A tryptophan at the extreme C-terminus of the target, a DUF2019 domain-containing protein from Actinomycetes, marked one edge of the site addressed by a 71-residue minibinder. Structures and outcomes alike were computed, each effect being judged from a predicted interface with no experiment behind it.

Target sequence: MTSSVPPDVPALIERYEALAVAWDTEAVAKRANKIFDQLHAIALHLRPDAEGRKRLEALLAHPNRGVRLKAAGDCLAWASPAAVSALEELVTPRGRHSLSAETTLQEFRAGRMSVDW

Starting binder: RLFRLEDVLFHVLSPVGDPREILDGLSEEAQRMYRAIEAMRADDDVDDEVIEAALRPLIEAVLEEIYRRRQ

This is the structural model for those sequences.
């Protein structure tokens, strides 16, 4: 049997969460980019799956602001209203990732942000 | 510190290309602005509000360059 069995959605979400925490704290751009590539690959697997989308949206309530920012950005692929709300909550009060959340909302609302990659 | 340029670029920007390509494509002036901001971030006497104000024009310049490349 040569079939490839992709990781199930709960396993992908657990890995995504751990990677997003690592991404949030990584100080070296080169290493942060490698983590980002892995996060993007997981998001691509979850995006077409209804359970995957639901589980990603659950991360919008995560206590870590970096996890919330990353999950919100990925959930914009289907224009998630919860992602927009999570980004608004990151903008105010001002704190870590507020500028990124603000810029993300601005570009998304203006229709300049591509979400199909 | 409060902001990393890479976090903003990676997260908000269209996948015109690899985020690393975006950073390599910054104009000489944008690269100078980036280095000046990193110096501000290293200085504990510089408030985050000042750093954020300096980041906004850099973010705009980078976004404009990316959109120009898509034409």
């Amino acid at each position: 049997m040569t079939s490839s069995v992709p990781p199930d959605v709960p396993a992908l979400i657990e890995r995504y969460e751990a990677l997003a925490v690592a991404w949030d704290t990584e100080a070296v751009a080169k290493r942060a980019n490698k983590i980002f590539d892995q996060l993007h690959a997981i998001a691509l697997h979850l995006r077409p799956d209804a359970e995957g989308r639901k589980r990603l949206e659950a991360l919008l309530a995560h206590p870590n602001r970096g996890v919330r920012l990353k999950a919100a950005g990925d959930c914009l692929a289907w224009a998630s209203p919860a992602a927009v709300s999570a980004l608004e909550e990151l903008v105010t009060p001002r704190g870590r990732h507020s500028l990124s959340a603000e810029t993300t909302l601005q570009e998304f609302r203006a229709g300049r942000m591509s979400v199909d990659w | 510190r409060l902001f990393r340029l890479e976090d903003v670029l990676f997260h908000v920007l269209s996948p015109v290309g690899d985020p690393r390509e975006i950073l390599d494509g910054l104009s000489e002036e944008a690269q100078r602005m980036y280095r000046a901001i990193e110096a501000m971030r290293a200085d504990d006497d510089v408030d985050d509000e000042v750093i954020e104000a300096a980041l906004r024009p850099l973010i705009e310049a980078v976004l404009e360059e990316i959109y120009r490349r898509r034409q």

Initially, the binder's first helix lay against target N33, L69, T103, T104 and W117, while its fourth ran along target L99, E102 and E107. Each trial changed binder residues and was compared with the parent sequence, the best design up to that point.

In trial 1, F10Y/P15L was predicted to boost binding and became the parent sequence. Binder Y10 kept the contact with target N33, added F36 and hydrogen-bonded to D37. Position 15 left target W117 to pack against T103 and T104 and form a backbone hydrogen bond with S114. The binder shifted, its S14 and G17 gaining backbone hydrogen bonds to target W117 and S114, respectively. Neither change was isolated here.

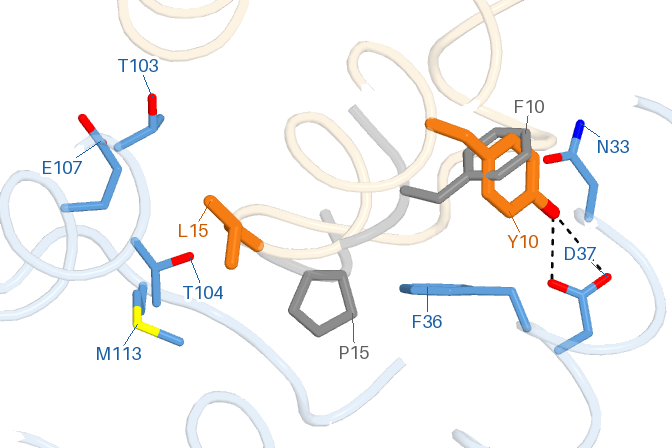
F10Y/P15L near target N33, F36, D37, T103 and T104, with the old binder overlaid on the new pose (old side chains gray, new ones orange, target residues blue). Here and below, any dashes link polar atoms that lie close in one sampled model; some don't hold up in repeat predictions, and the text doesn't count them.

Y67H, in trial 2, scored above the parent sequence and was kept. Histidine retained the fourth helix's hydrogen bond to target E107 and its packing on R112, but no longer packed on E107. The smaller ring may have fitted better, although no added contact explained the gain.

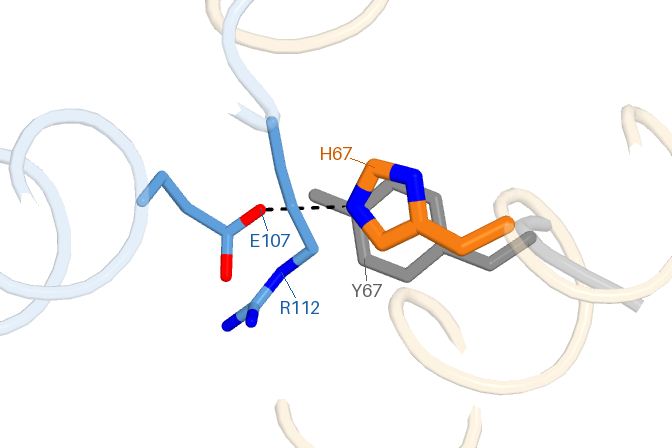
Y67H beside target E107 and R112.

Trial 3 tested H11N, which scored level with the parent sequence and was not adopted. Histidine had rested on target F36 and L69, whereas asparagine only grazed them, suggesting that this packing contributed little.

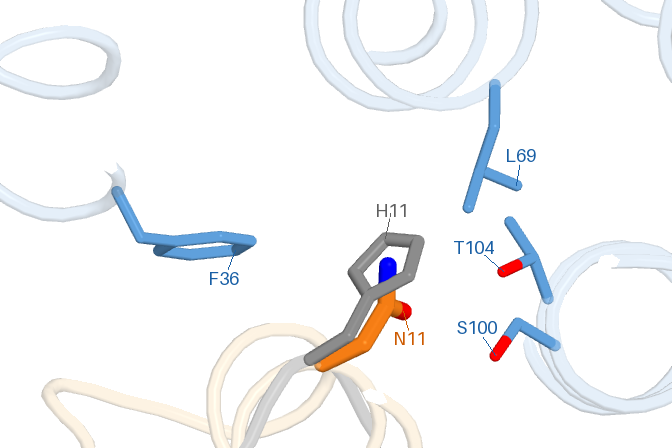
H11N with target F36, L69, S100 and T104.

In trial 4, R56M was predicted to diminish binding and was discarded. Methionine still packed on target L99 but could not form arginine's salt bridge with E102. That pairing apparently outweighed any repulsion from nearby target R94.

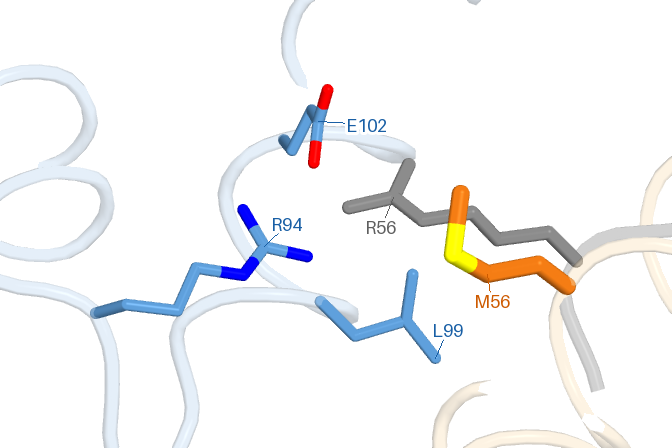
R56M with target R94, L99 and E102.

S14A left predicted binding unchanged in trial 5 and was not retained. Like serine, alanine packed on target F36 and W117 and made the backbone hydrogen bond to W117, so the hydroxyl appeared dispensable.

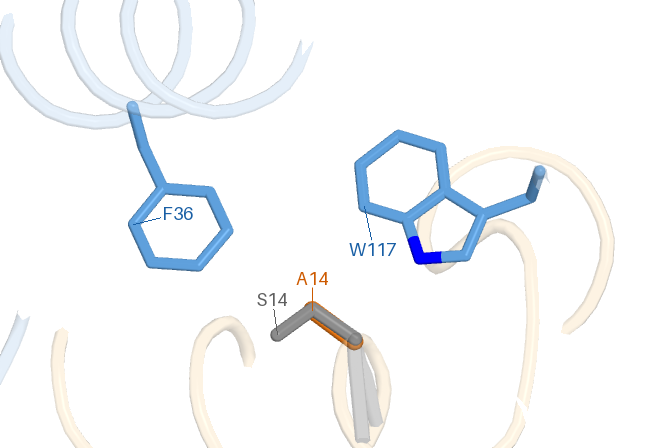
S14A beside target F36 and W117.

The pair in trial 6, D18Q/I59M, scored far below the parent sequence and was dropped. Binder position 18, in the loop after the first helix, lost its packing on target W117, and neighboring G17 lost its backbone hydrogen bonds to target S114 and W117. Binder M59 kept target L99 and added T103. The loosened loop was a plausible cause, but the two changes were not separated.

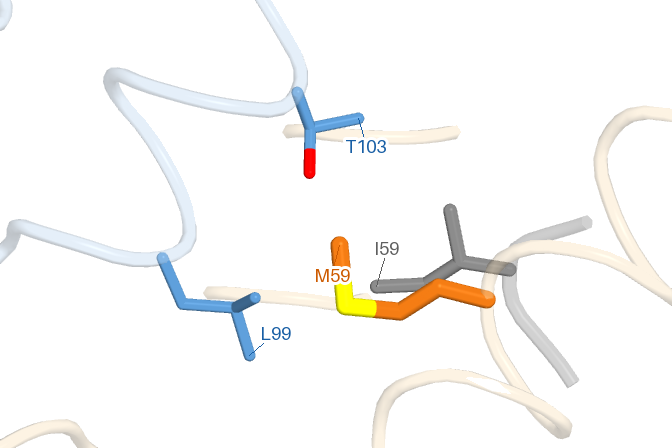
I59M near target L99 and T103.

In trial 7, D7V was predicted to boost binding and was carried forward. Aspartate in the first helix had only brushed target A32 and N33, while valine packed against W23 and A29. A small hydrophobic side chain probably suited this nonpolar patch better than a carboxylate.

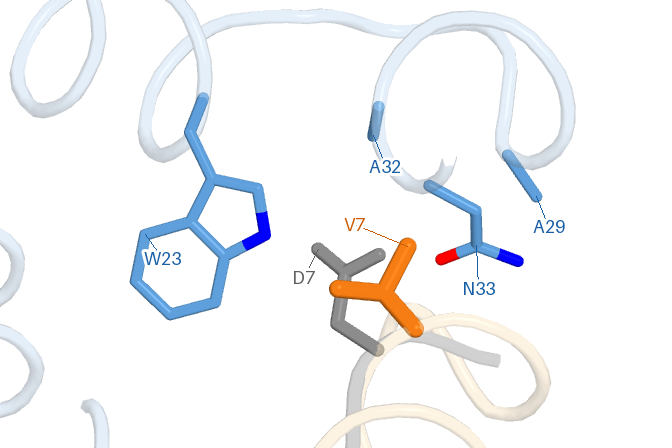
D7V among target W23, A29, A32 and N33.

The reversion Y10F, in trial 8, scored about the same as the parent sequence, which kept its tyrosine. Phenylalanine packed on target N33 and F36 but lost both packing and hydrogen bonding with D37. The hydroxyl thus seemed optional, which pointed indirectly to P15L as the more useful change in trial 1.

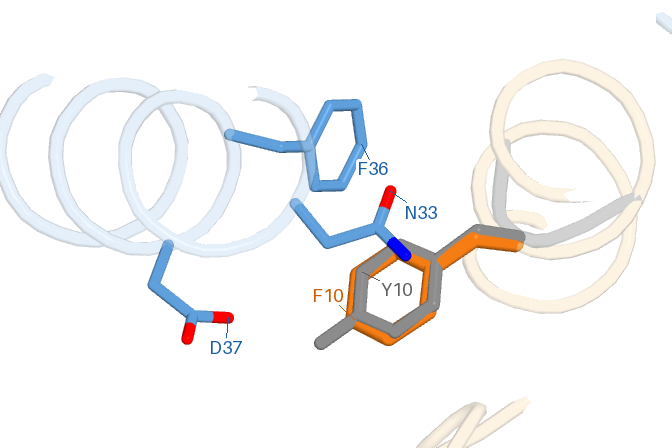
Y10F with target N33, F36 and D37.

With V16E, trial 9 was predicted to diminish binding sharply, and the change was rejected. Valine, at the end of the first helix, had lightly touched target E107, R112 and S114. Glutamate grazed only S114, and binder G17 again lost its backbone hydrogen bonds to target S114 and W117. Repulsion from target E107 may have displaced the loop.

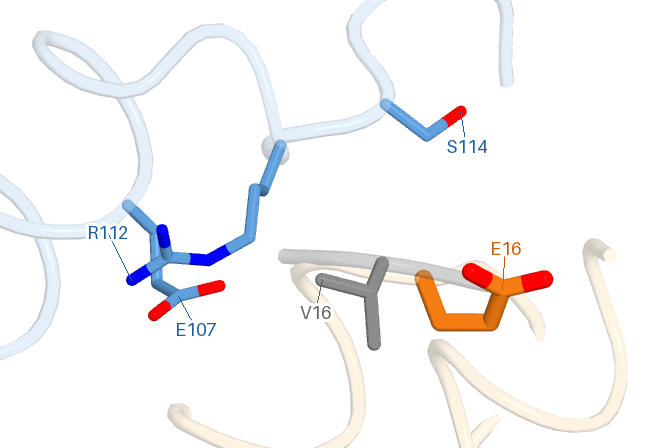
V16E near target E107, R112 and S114.

Trial 10 introduced S14P, which scored far below the parent sequence and was set aside. Proline kept the contacts with target W117 but lost F36, and the binder moved. Binder V7 lost target A29, and binder Y10 lost target F36 and its hydrogen bond to D37. Since alanine had been tolerated, proline probably distorted the helix.

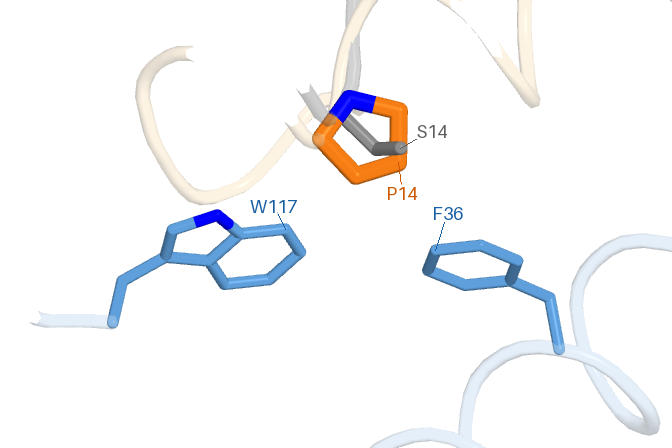
S14P beside target F36 and W117.

In trial 11, R4N had no appreciable effect on predicted binding and was not kept. Arginine, in the binder's N-terminal loop, had hydrogen-bonded to the backbone of target W23 and E26 while lying near the like-charged R96. Asparagine instead packed on target A29, and the losses and gains may have canceled.

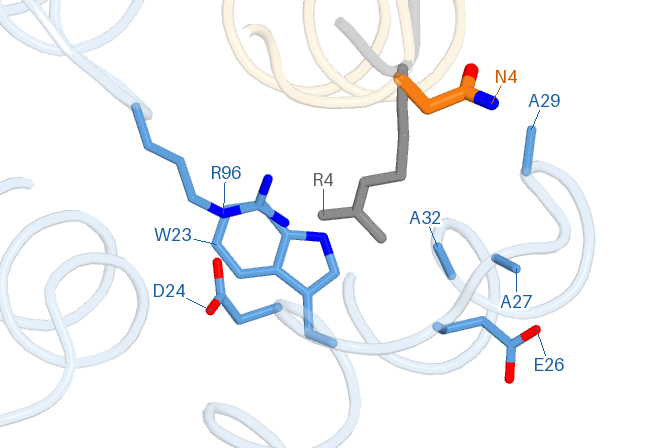
R4N near target W23, E26, A29 and R96.

R56L, in trial 12, scored below the parent sequence and was discarded. Leucine made only glancing contact with target L99 and, like methionine, gave up the salt bridge to E102, reinforcing the inference that positive charge mattered here.

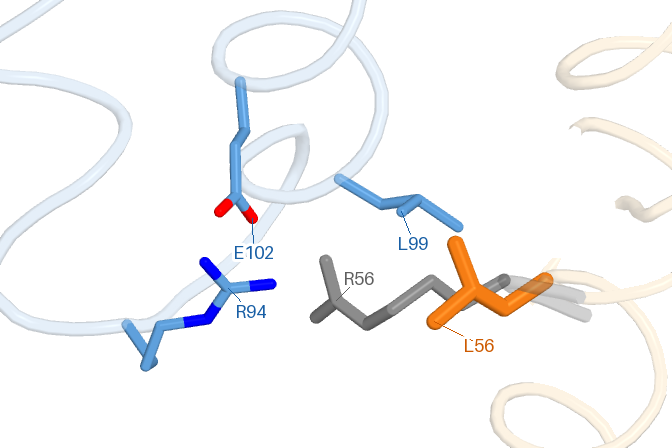
R56L with target R94, L99 and E102.

In trial 13, P57D scored above the parent sequence and was adopted. Neither residue made a stable contact with the target, and binder E52 lost its packing on target L99, so the contacts did not explain the result. Removing a proline may have steadied the fourth helix, next to binder R56.

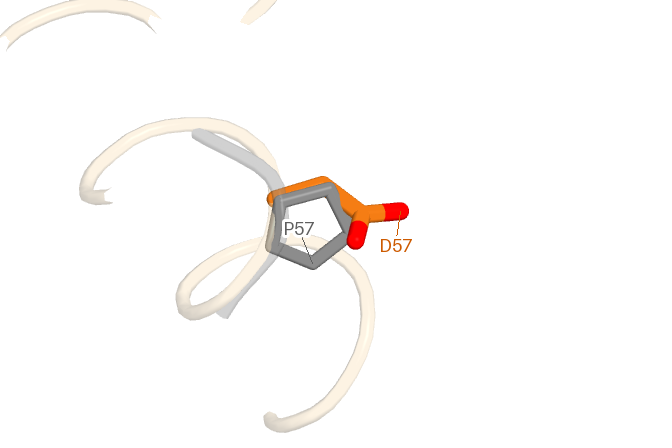
P57D, with no target residue close enough to be drawn.

Trial 14 combined H11F/D18N, which scored on a par with the parent sequence and was not retained. Phenylalanine extended the packing at position 11 from target F36 and L69 to W23 and S100, and asparagine preserved the contact with target W117. The wider packing brought no evident benefit in this pair.

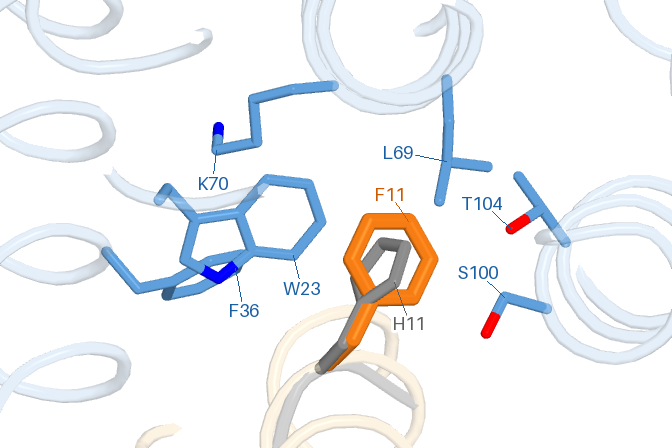
H11F among target W23, F36, L69 and S100.

Predicted binding was unaffected by R69A in trial 15, and the parent sequence stood. At this position near the binder's C-terminus, neither arginine nor alanine consistently reached the target.

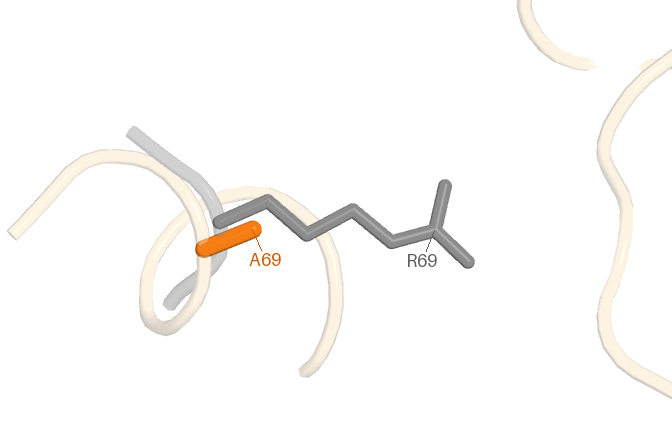
R69A, with no target residue near enough to show.

In trial 16, E60Q scored much as the parent sequence did and was not adopted. It removed a charge from the fourth helix at a position that lacked persistent target contact before and after.

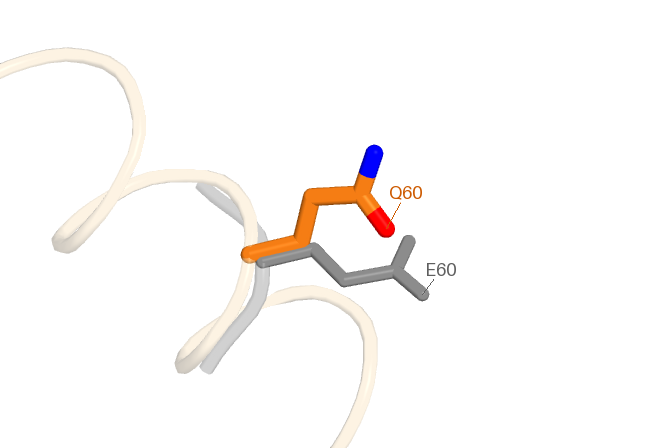
E60Q, with no target residue within drawing range.

D18N alone, in trial 17, left predicted binding essentially unchanged and was not kept. Asparagine packed on target W117 as aspartate had, so the charge appeared unnecessary. Glutamine's extra length could have mattered in trial 6, though I59M remained a possible cause.

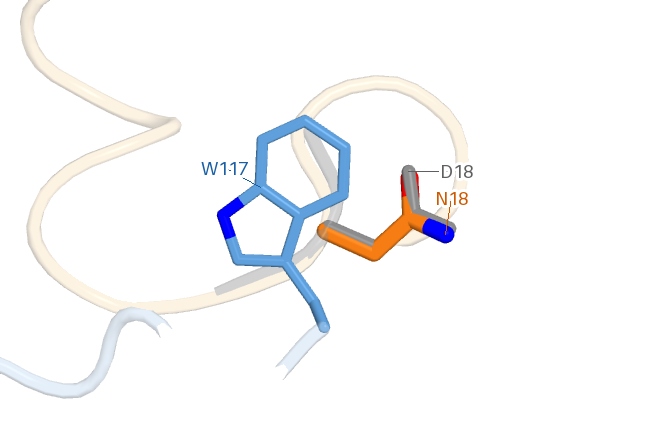
D18N beside target W117.

In trial 18, A36R/D47S scored level with the parent sequence and was not carried forward. Binder positions 36, in the third helix, and 47, in a loop, had no lasting target contact with either the old or the new side chains.

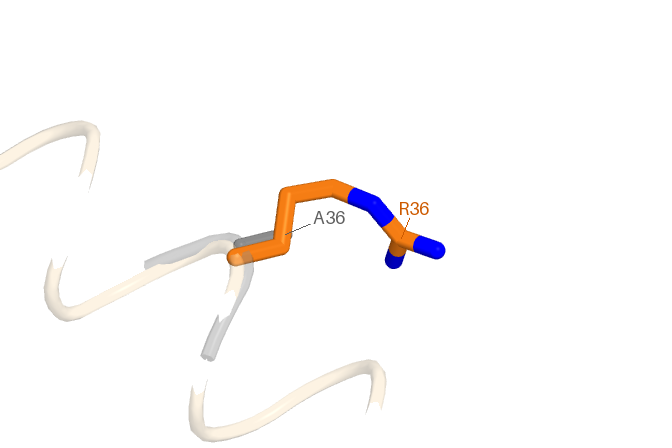
A36R, with no target residue close enough to appear.

The best design came from trial 13 and carried D7V/F10Y/P15L/P57D/Y67H. It scored far above the starting binder, and its interface was predicted with confidence.

Final binder: RLFRLEVVLYHVLSLVGDPREILDGLSEEAQRMYRAIEAMRADDDVDDEVIEAALRDLIEAVLEEIHRRRQ

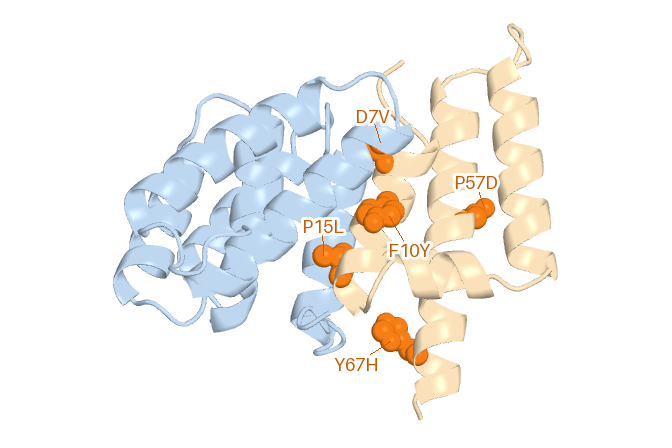
The final complex, with the target in pale blue, the binder in pale orange and side chains that differ from the start as orange spheres.

Overall, the predictions favored a first helix with a small hydrophobic residue at position 7 against target W23 and A29, an aromatic ring at 10 against target N33 and F36, and serine or alanine at 14 against target F36 and W117. Leucine at 15, on target T103 and T104, was probably helpful, and valine at 16 was preferred to glutamate. In the following loop, they favored binder G17 hydrogen-bonded to target S114 and W117, with aspartate or asparagine at 18 resting on W117. On the fourth helix, the preferred residues were arginine at 56 for target E102, aspartate over proline at 57, and histidine at 67 for target E107 and R112, while binder L55 and I59 covered target L99. Binder positions 4 and 11 tolerated the replacements tried. The predictions argued against proline at 14, glutamate at 16, hydrophobic replacements at 56 and the D18Q/I59M pair, and every large drop coincided with a shifted binder or with loss of the loop's hydrogen bonds to the target's C-terminal tail.